# Side-chain swaps in a minibinder against a DNA primase/polymerase protein

Target, a DNA primase/polymerase bifunctional N-terminal domain-containing protein (possibly one domain of it): MTADWHRALDNALQAAQLHGFHVIPLTVRKLPAIRSPHDKGHGCKGECGQLGHGIHDASSDPARIRAMFETARHATGYGIACGRPPHHLIGLDLDRKNGVNGVWELRKLAAQHEISVPRTVIISTPTGGFHAWWTGPADVKVPNRAGHLGPGIDVRGSGGYLVGPGSRSVRGLYALASPDDEVAVRPVPTKLLQLMTAGKDRPARPPMTDAKLHRTDGGRLLVGLVQFVLSSAQGQRNDRLFWASCKAFEHASAGRLDADAAAAALMRAAAVVGLPDSEAAATIGSARGEVLGAAK

Starting minibinder, 78 residues: MEKKLVRALKNGDSSKAMYYASRIIEDAIEENPENAKEALLQALELIIALMREEGYSDKQIAYFLKEVLQMVAHHFSQ

Predicted complex (target, then binder):
Amino acid sequence: MTADWHRALDNALQAAQLHGFHVIPLTVRKLPAIRSPHDKGHGCKGECGQLGHGIHDASSDPARIRAMFETARHATGYGIACGRPPHHLIGLDLDRKNGVNGVWELRKLAAQHEISVPRTVIISTPTGGFHAWWTGPADVKVPNRAGHLGPGIDVRGSGGYLVGPGSRSVRGLYALASPDDEVAVRPVPTKLLQLMTAGKDRPARPPMTDAKLHRTDGGRLLVGLVQFVLSSAQGQRNDRLFWASCKAFEHASAGRLDADAAAAALMRAAAVVGLPDSEAAATIGSARGEVLGAAK
Amino acid sequence: MEKKLVRALKNGDSSKAMYYASRIIEDAIEENPENAKEALLQALELIIALMREEGYSDKQIAYFLKEVLQMVAHHFSQ
Repeated sequence: MTADWHRALDNALQAAQLHGFHVIPLTVRKLPAIRSPHDKGHGCKGECGQLGHGIHDASSDPARIRAMFETARHATGYGIACGRPPHHLIGLDLDRKNGVNGVWELRKLAAQHEISVPRTVIISTPTGGFHAWWTGPADVKVPNRAGHLGPGIDVRGSGGYLVGPGSRSVRGLYALASPDDEVAVRPVPTKLLQLMTAGKDRPARPPMTDAKLHRTDGGRLLVGLVQFVLSSAQGQRNDRLFWASCKAFEHASAGRLDADAAAAALMRAAAVVGLPDSEAAATIGSARGEVLGAAK
Repeated sequence: MEKKLVRALKNGDSSKAMYYASRIIEDAIEENPENAKEALLQALELIIALMREEGYSDKQIAYFLKEVLQMVAHHFSQ
């Protein structure tokens, strides 16, 4: 094994042991190092039990981390999963090249919004930029966004990862740049979090009948269930549709909403997330039978 | 719910298994709201034990529980 592989493994184990971070091995190109066991577009996120699902492989267990690195003998780095318990890690990638200064842009943003930015863990990147690490609240999903906060500022959130210190890329080493007396990953300032999550990252919704759906308690419940289905990633769609349909039919059995209206809204949500109509209808029908009892 | 969960796990019916597991957690929390953390942990231990008995791997159990907890969180946010 190379010196880079040993350094990456040792630092990955420390990240897991000291902070509870979930890690994956990375190539010199900063990509997940373990190849997918599936054809492209399969949609598996690890429910098959095999390695090779990118960030979904991420683990804090030392035995699992060692197994991943032994599978990825060419790894030279590791990724730290963002948005995962216990820290719900958020990264700011502050680029400092090509006439852009992400550090300066962050200071400008903070001054503009009167944000006090506390000292936190800082990683120097081989291109002369920095990553700043933050803990996030458990109840807020932070998106991955480039340039949303300003030029040279990228947000790494849920579903993303940060390259950990001790990793080597084609451009060089990622290294801890925090002062010796600064070791804590600080909570993200509330206003900065609001800016990270504001704007265009709302899921698409069916626009029809939203006003009607919001006029009653049942309408609000149904909109929430539709939005839960609309938030599905590939591999989640059918399970979430079944659960949301069961919840809708529980409400219908209690008289809080109309079962047929709920089924129609959930069919439309399923179509938006790409479930075939025959599969969606079967799932909703199965949920109706489970909760309301099939008419036989 | 427990019998229905075991049957769904045996049949590999993830949709039904997730719904039954979510109901086990929801019911446990709603029956003992002053001790919701302990109720949640006990329900999770039961579900994990049942899944291990049916031969699910730790990675499969982790994925399953991640989804179930998002369902439960949505339930209580309504």

The site was largely helical, with aromatic target residues (Phe228, Phe242, Trp243) set among charged ones (Asp239, Arg240, Lys247, Glu250, Glu290). The binder met it mainly through helices 2 and 4. All structures and outcomes described here were computed predictions, untested by experiment.

Each variant was built on, and compared with, the best design so far, termed the parent sequence. Residues numbered above 78 belong to the target, and the others to the binder unless stated otherwise.

## Variant 1

Gln70→Ala + Gln78→Leu was predicted to bind more tightly and became the parent sequence. In helix 4, Ala70 gave up a hydrogen bond to Arg240. At the C terminus, Gln78 had rested against Leu221, whereas Leu78 met Gly224 and Leu225 in a shifted pose. Leucine plausibly suited this nonpolar patch, although neither swap was tested alone.

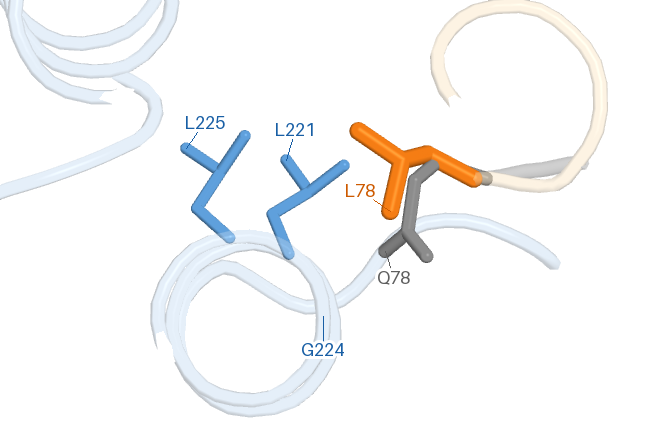
Gln78→Leu beside Leu221, Gly224 and Leu225, with the old side chain gray, the new one orange and target residues blue. Each close-up shows one of several predicted models, with close polar atoms joined by dashes; only those that persist from model to model count as bonds in the text.

## Variant 2

Met18→Tyr + Ala28→Lys + Leu44→Gln + Tyr63→Glu tightened predicted binding, and all four swaps were carried forward. Tyr18, in helix 2, lay against Asp239 as methionine had. Glu63 dropped a marginal contact with Gly235 and Gln236, while positions 28 and 44 had no lasting partner. Glu67 lost hold of Gln236, and Met71 of Asp239. These contacts did not explain the gain.

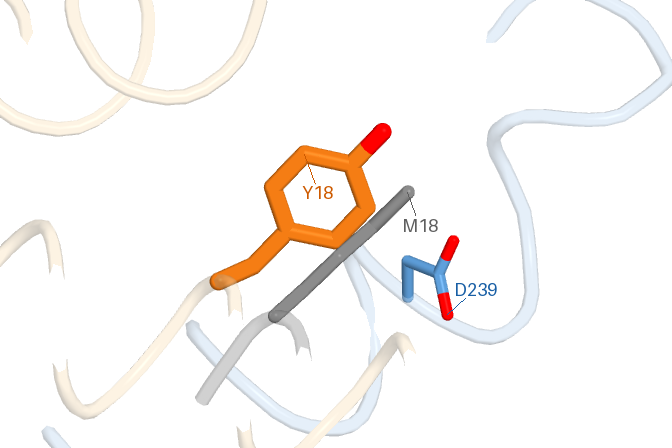
Met18→Tyr next to target Asp239.

## Variant 3

With Lys16→Ile + Arg23→Asn + Glu30→Val + Pro33→Leu, the design was predicted to bind more weakly. Arg23, in helix 2, had formed a salt bridge with Glu250 despite the like charge of nearby Lys247. Asn23 hydrogen-bonded to Lys247 instead, perhaps a poor exchange for the ion pair. Ile16 still met Phe242 and positions 30 and 33 stayed unengaged, but Tyr19 slipped off Glu290.

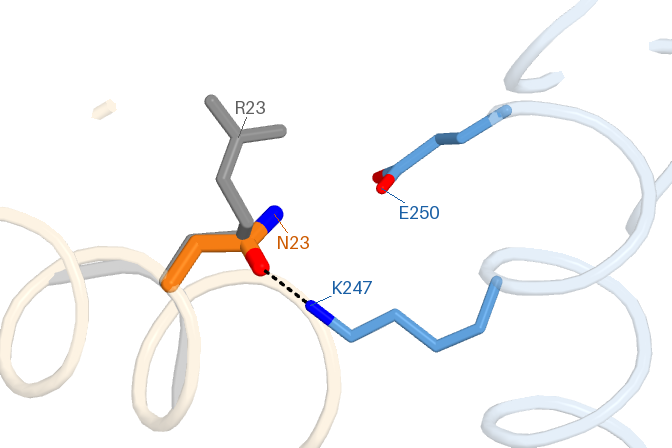
Arg23→Asn with target Lys247 and Glu250.

## Variant 4

Glu30→Gly + Asn32→Arg left predicted binding about the same, so the parent sequence was retained. Neither position, late in helix 2 and in the following loop, engaged the target consistently before or after.

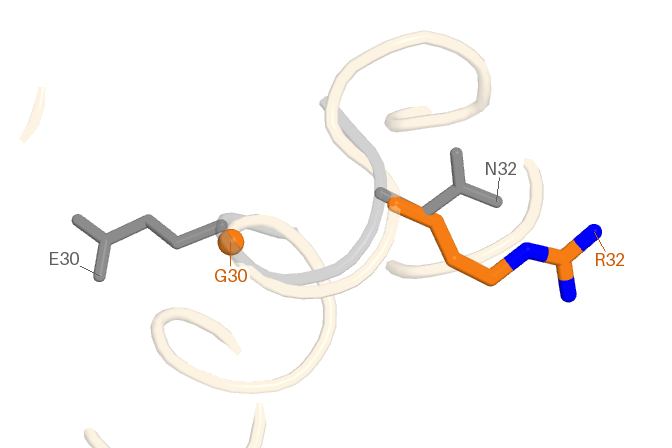
Glu30→Gly + Asn32→Arg, with no target residue near enough to draw.

## Variant 5

The variant Glu31→Asp + Met71→Leu was expected to bind more weakly. Position 31 had no stable partner, and Leu71 in helix 4 kept methionine's contacts with Phe228 and Trp243, leaving no obvious cause. Branched leucine may have fitted these rings less well than flexible methionine.

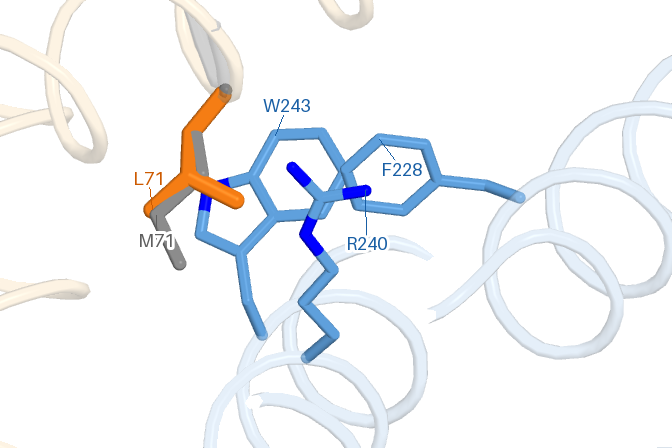
Met71→Leu among target Phe228, Arg240 and Trp243.

## Variant 6

Tyr19→Leu + Ser22→Gly was predicted to bind far more weakly. Tyr19 had lain against Phe242, Cys246, Glu250 and Glu290, also hydrogen-bonding to Glu250. Leucine, shorter and without a hydroxyl, lost Glu250 entirely. Gly22 gave up serine's hydrogen bond to Trp243 and may have loosened helix 2. The salt bridge from Lys4 to Glu290 also disappeared.

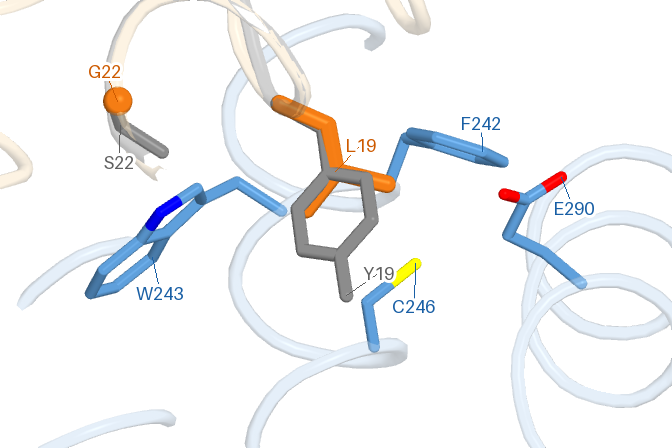
Tyr19→Leu + Ser22→Gly facing target Phe242, Trp243, Cys246 and Glu290.

## Variant 7

After Glu26→Asn + Glu30→Asp, modelled binding was much weaker. Glu26 in helix 2 had paired with Lys247, which the shorter, neutral asparagine only grazed. Leu78 also left Gly224. Since position 30 made no regular contact, the lost salt bridge was the likelier cause.

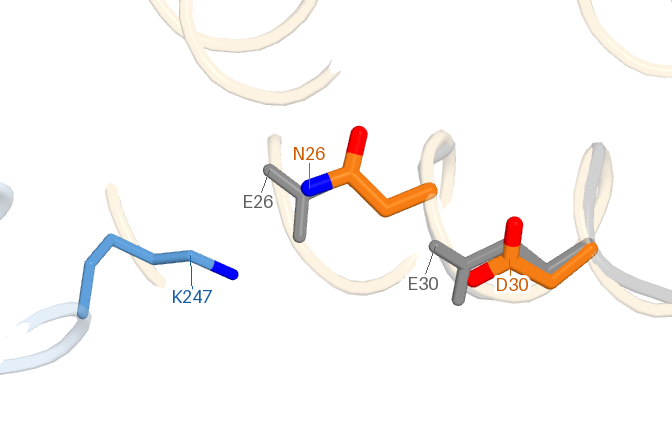
Glu26→Asn + Glu30→Asp shown with target Lys247.

## Variant 8

Lys16→His + Asn32→Val + Met71→Asp + His75→Tyr gave a design predicted to bind far more weakly. Asp71 kept Trp243 but lost Phe228, and a carboxylate among aromatic rings was probably costly to desolvate. Tyr75 added Lys247 to histidine's contact with Trp243, His16 stayed on Phe242, and Val32 had no partner. The separate effects could not be resolved.

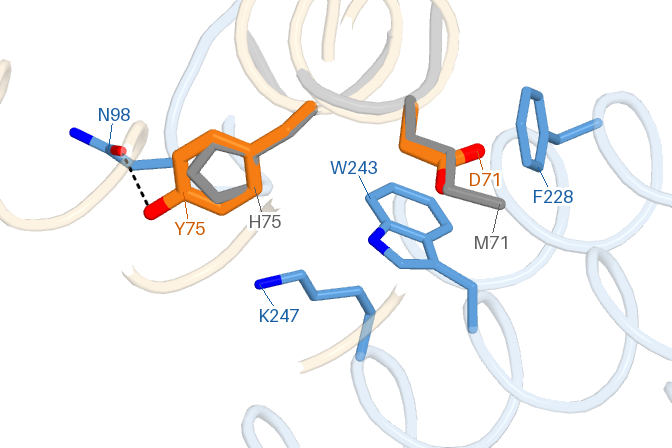
Met71→Asp + His75→Tyr near target Phe228, Trp243 and Lys247.

## Variant 9

For Lys16→Arg + Tyr19→Val + Glu26→Asp + Glu67→Asp, predicted binding fell sharply. Both aspartates preserved their salt bridges, to Lys247 and Arg240 respectively, and Arg16 gained bonds to Ser286 and Glu290. The small Val19, however, reached only Phe242 and Trp243, which suggested that tyrosine's length mattered. As the pose moved, Lys4, His74 and His75 also lost contacts.

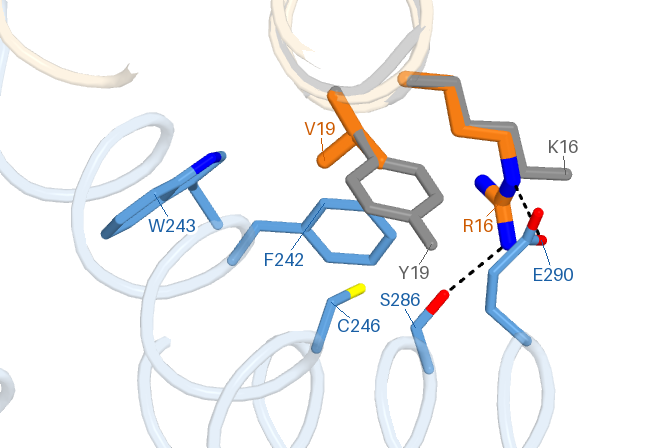
Lys16→Arg + Tyr19→Val with target Phe242, Trp243, Cys246, Ser286 and Glu290.

## Variant 10

Lys16→Phe + Pro33→Ile was predicted to bind about as tightly as the parent sequence and was not kept. Phe16 touched Glu290 as well as Phe242, while loop position 33 remained uninvolved. Packing against Phe242 apparently did not require lysine's charge.

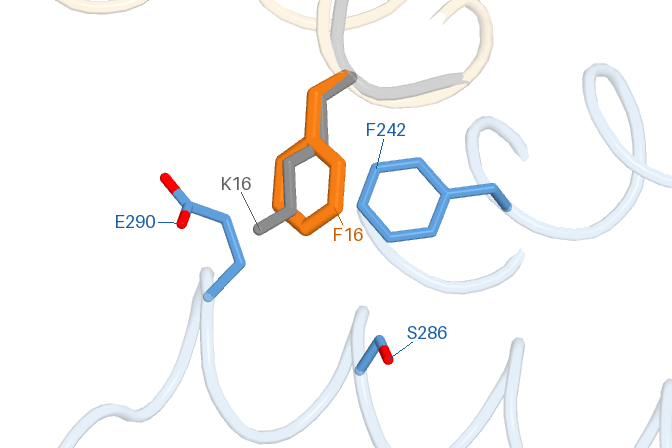
Lys16→Phe beside target Phe242, Ser286 and Glu290.

## Variant 11

Tyr19→Lys + Ser22→Tyr + Asp27→Lys + Met71→Leu was expected to bind far more weakly. The binder could not be placed reliably, so its new contacts were unknown. Removing the Tyr19 ring and putting a bulky residue where Ser22 had bonded to Trp243 could each have disrupted the fit of helix 2.

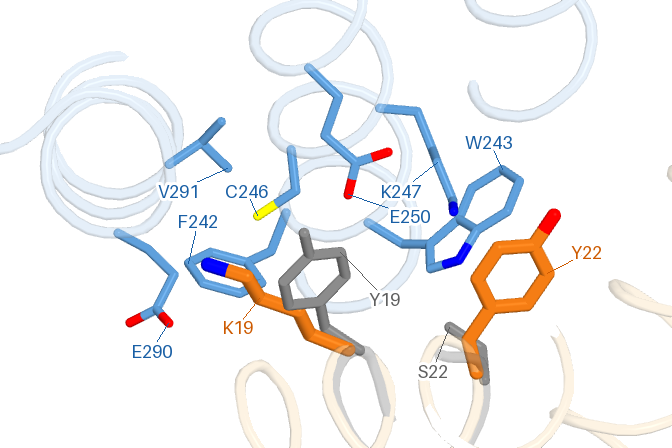
Tyr19→Lys + Ser22→Tyr overlaid on the parent's pose, near target Phe242, Trp243, Glu250 and Glu290.

## Variant 12

Lys37→Glu + Ala70→Pro greatly weakened computed binding. The contacts offered little explanation: position 37 in helix 3 had no steady partner, and Pro70 merely brushed Phe228 and Arg240, as alanine had. Proline lacks a backbone amide hydrogen and may have distorted helix 4.

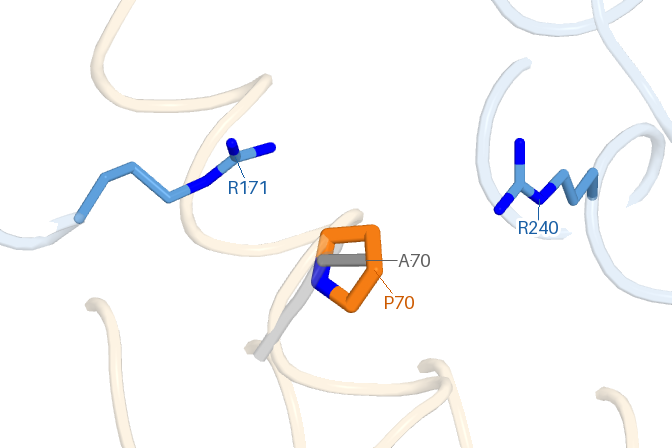
Ala70→Pro with target Arg171 and Arg240.

## Variant 13

The combination Lys28→Tyr + Gln60→Lys + Glu67→Asn + Ala70→Glu was predicted to bind more weakly. The salt bridge to Arg240 passed from position 67 to Glu70, leaving Asn67 skimming Gln236. Tyr28 gained packing and a hydrogen bond with Arg171, and position 60 stayed unengaged. The added contacts brought no net benefit, possibly because the acid was better placed at 67.

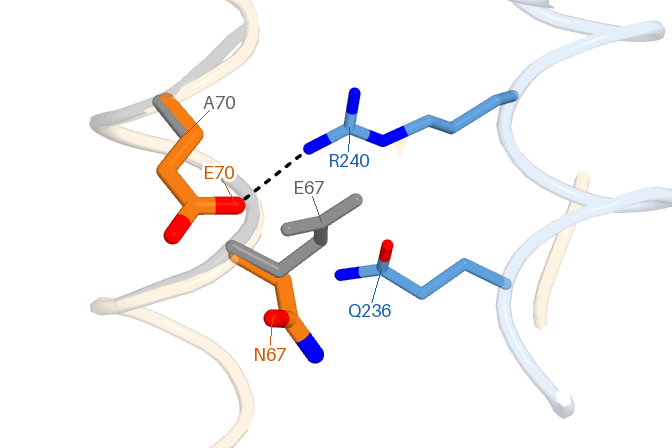
Glu67→Asn + Ala70→Glu near target Gln236 and Arg240.

## Variant 14

With Met71→Phe + His75→Gln, the design was modelled as binding far more weakly. Both positions kept their partners, and Phe71 added Arg240 while Gln75 added Lys247, so lost contacts were not the explanation. A rigid ring at 71 may have crowded the site, or glutamine may have covered Trp243 less well than histidine.

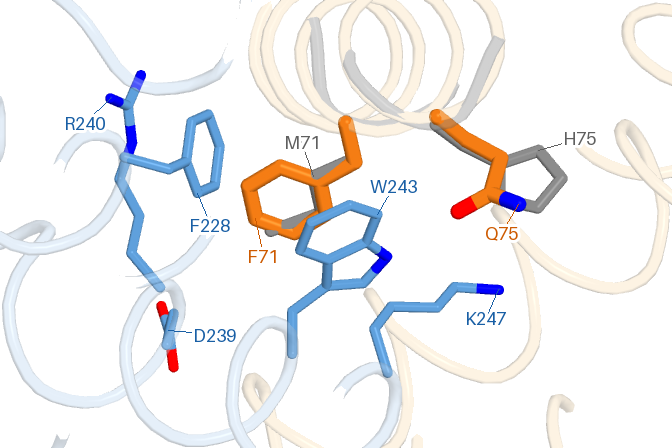
Met71→Phe + His75→Gln against target Phe228, Arg240, Trp243 and Lys247.

## Variant 15

Asn35→Lys + His75→Tyr was predicted to bind more tightly and replaced the parent sequence. Histidine had packed only against Trp243. The longer tyrosine also lay against Lys247 and target Arg29, made a backbone hydrogen bond with that arginine, and hydrogen-bonded to His251. Loop residue 35 had no steady contact, making Tyr75 the probable source of the gain. By inference, the loss in variant 8 arose from the accompanying swaps, most plausibly Asp71.

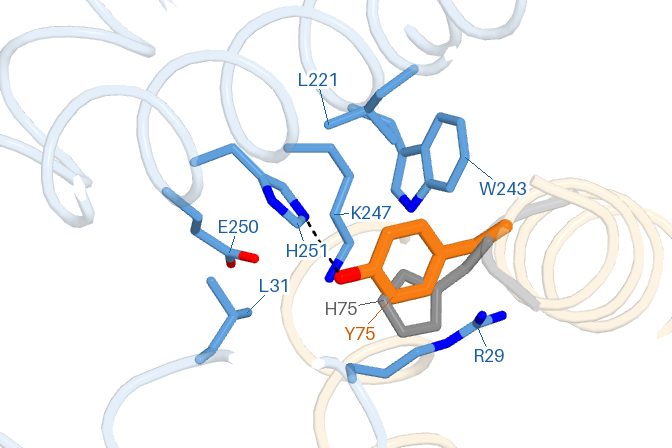
His75→Tyr among target Arg29, Trp243, Lys247 and His251.

## Variant 16

Lys16→Arg + Tyr19→Pro made predicted binding much weaker. Arg16 gained a salt bridge to Glu290, but Pro19 held only Phe242 and Cys246, losing both glutamates. Ser14 and the backbone of Ser15 lost their hydrogen bonds to Asp239, consistent with proline disturbing the start of helix 2.

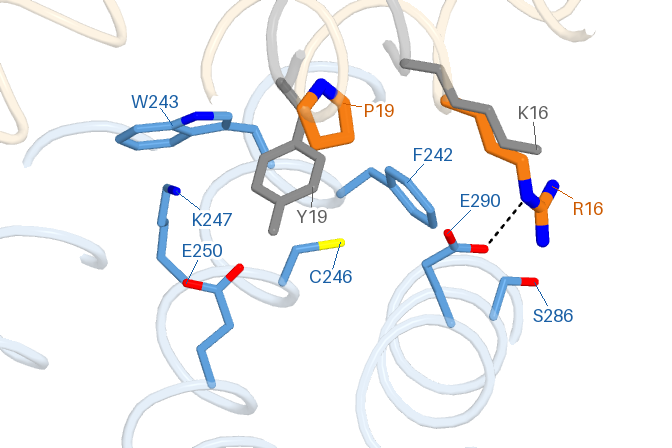
Lys16→Arg + Tyr19→Pro facing target Phe242, Cys246, Glu250 and Glu290.

## Variant 17

Arg23→Gln + Glu26→Lys + Tyr75→Asp + Leu78→Gly was predicted to bind far more weakly. Gln23 lost the Glu250 salt bridge, and Lys26 set a like charge beside Lys247. Asp75 no longer reached target Arg29 or His251, and Gly78 gave up Arg171, Leu221, Gly224 and Leu225. New bonds from Gln23 and Asp75 to Lys247 apparently could not compensate.

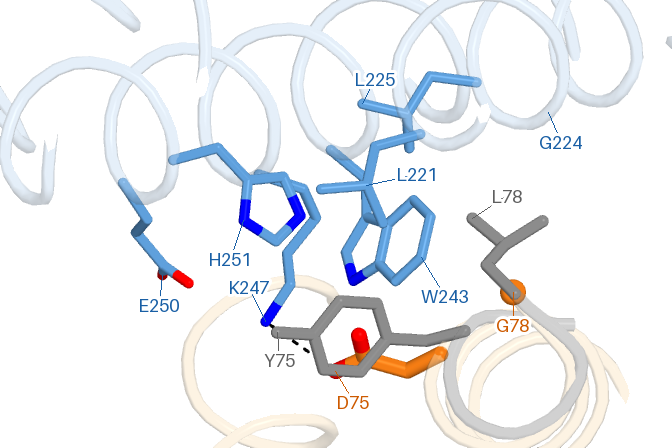
Tyr75→Asp + Leu78→Gly with target Leu221, Leu225, Trp243, Lys247 and His251.

## The best design and what the target favors

Variant 15, which also carried the swaps of variants 1 and 2, was the best overall. It was predicted to bind far more tightly than the starting design, through a confidently modelled interface.

Final sequence: MEKKLVRALKNGDSSKAYYYASRIIEDKIEENPEKAKEALLQAQELIIALMREEGYSDKQIAEFLKEVLAMVAHYFSL

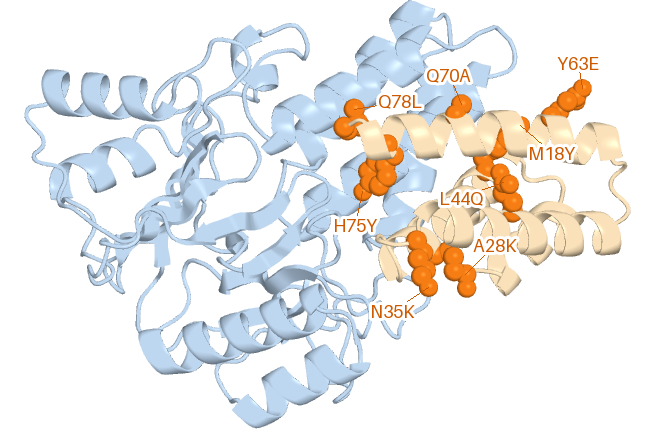
The final complex, with the target pale blue, the binder pale orange and side chains changed from the start as orange spheres.

Because swaps came in groups and usually shifted the pose, preferences at single positions remained inferences. On helix 2, the predictions favored Tyr19, long enough to cover Phe242 and Cys246 and hydrogen-bond to Glu250. They also favored a small polar Ser22 beside Trp243, a positive Arg23 opposite Glu250 and an acidic Glu26 opposite Lys247. On helix 4 and beyond, they favored Glu67 paired with Arg240, flexible Met71 against Phe228 and Trp243, tyrosine at 75 reaching His251 and target Arg29, and hydrophobic Leu78 on the patch around Leu225.

Position 16 appeared to tolerate an aromatic ring. The predictions disfavored designs that replaced Tyr19 or Met71, removed or reversed the charge at 26, or put proline into either contacting helix, and extra contacts elsewhere did not rescue them.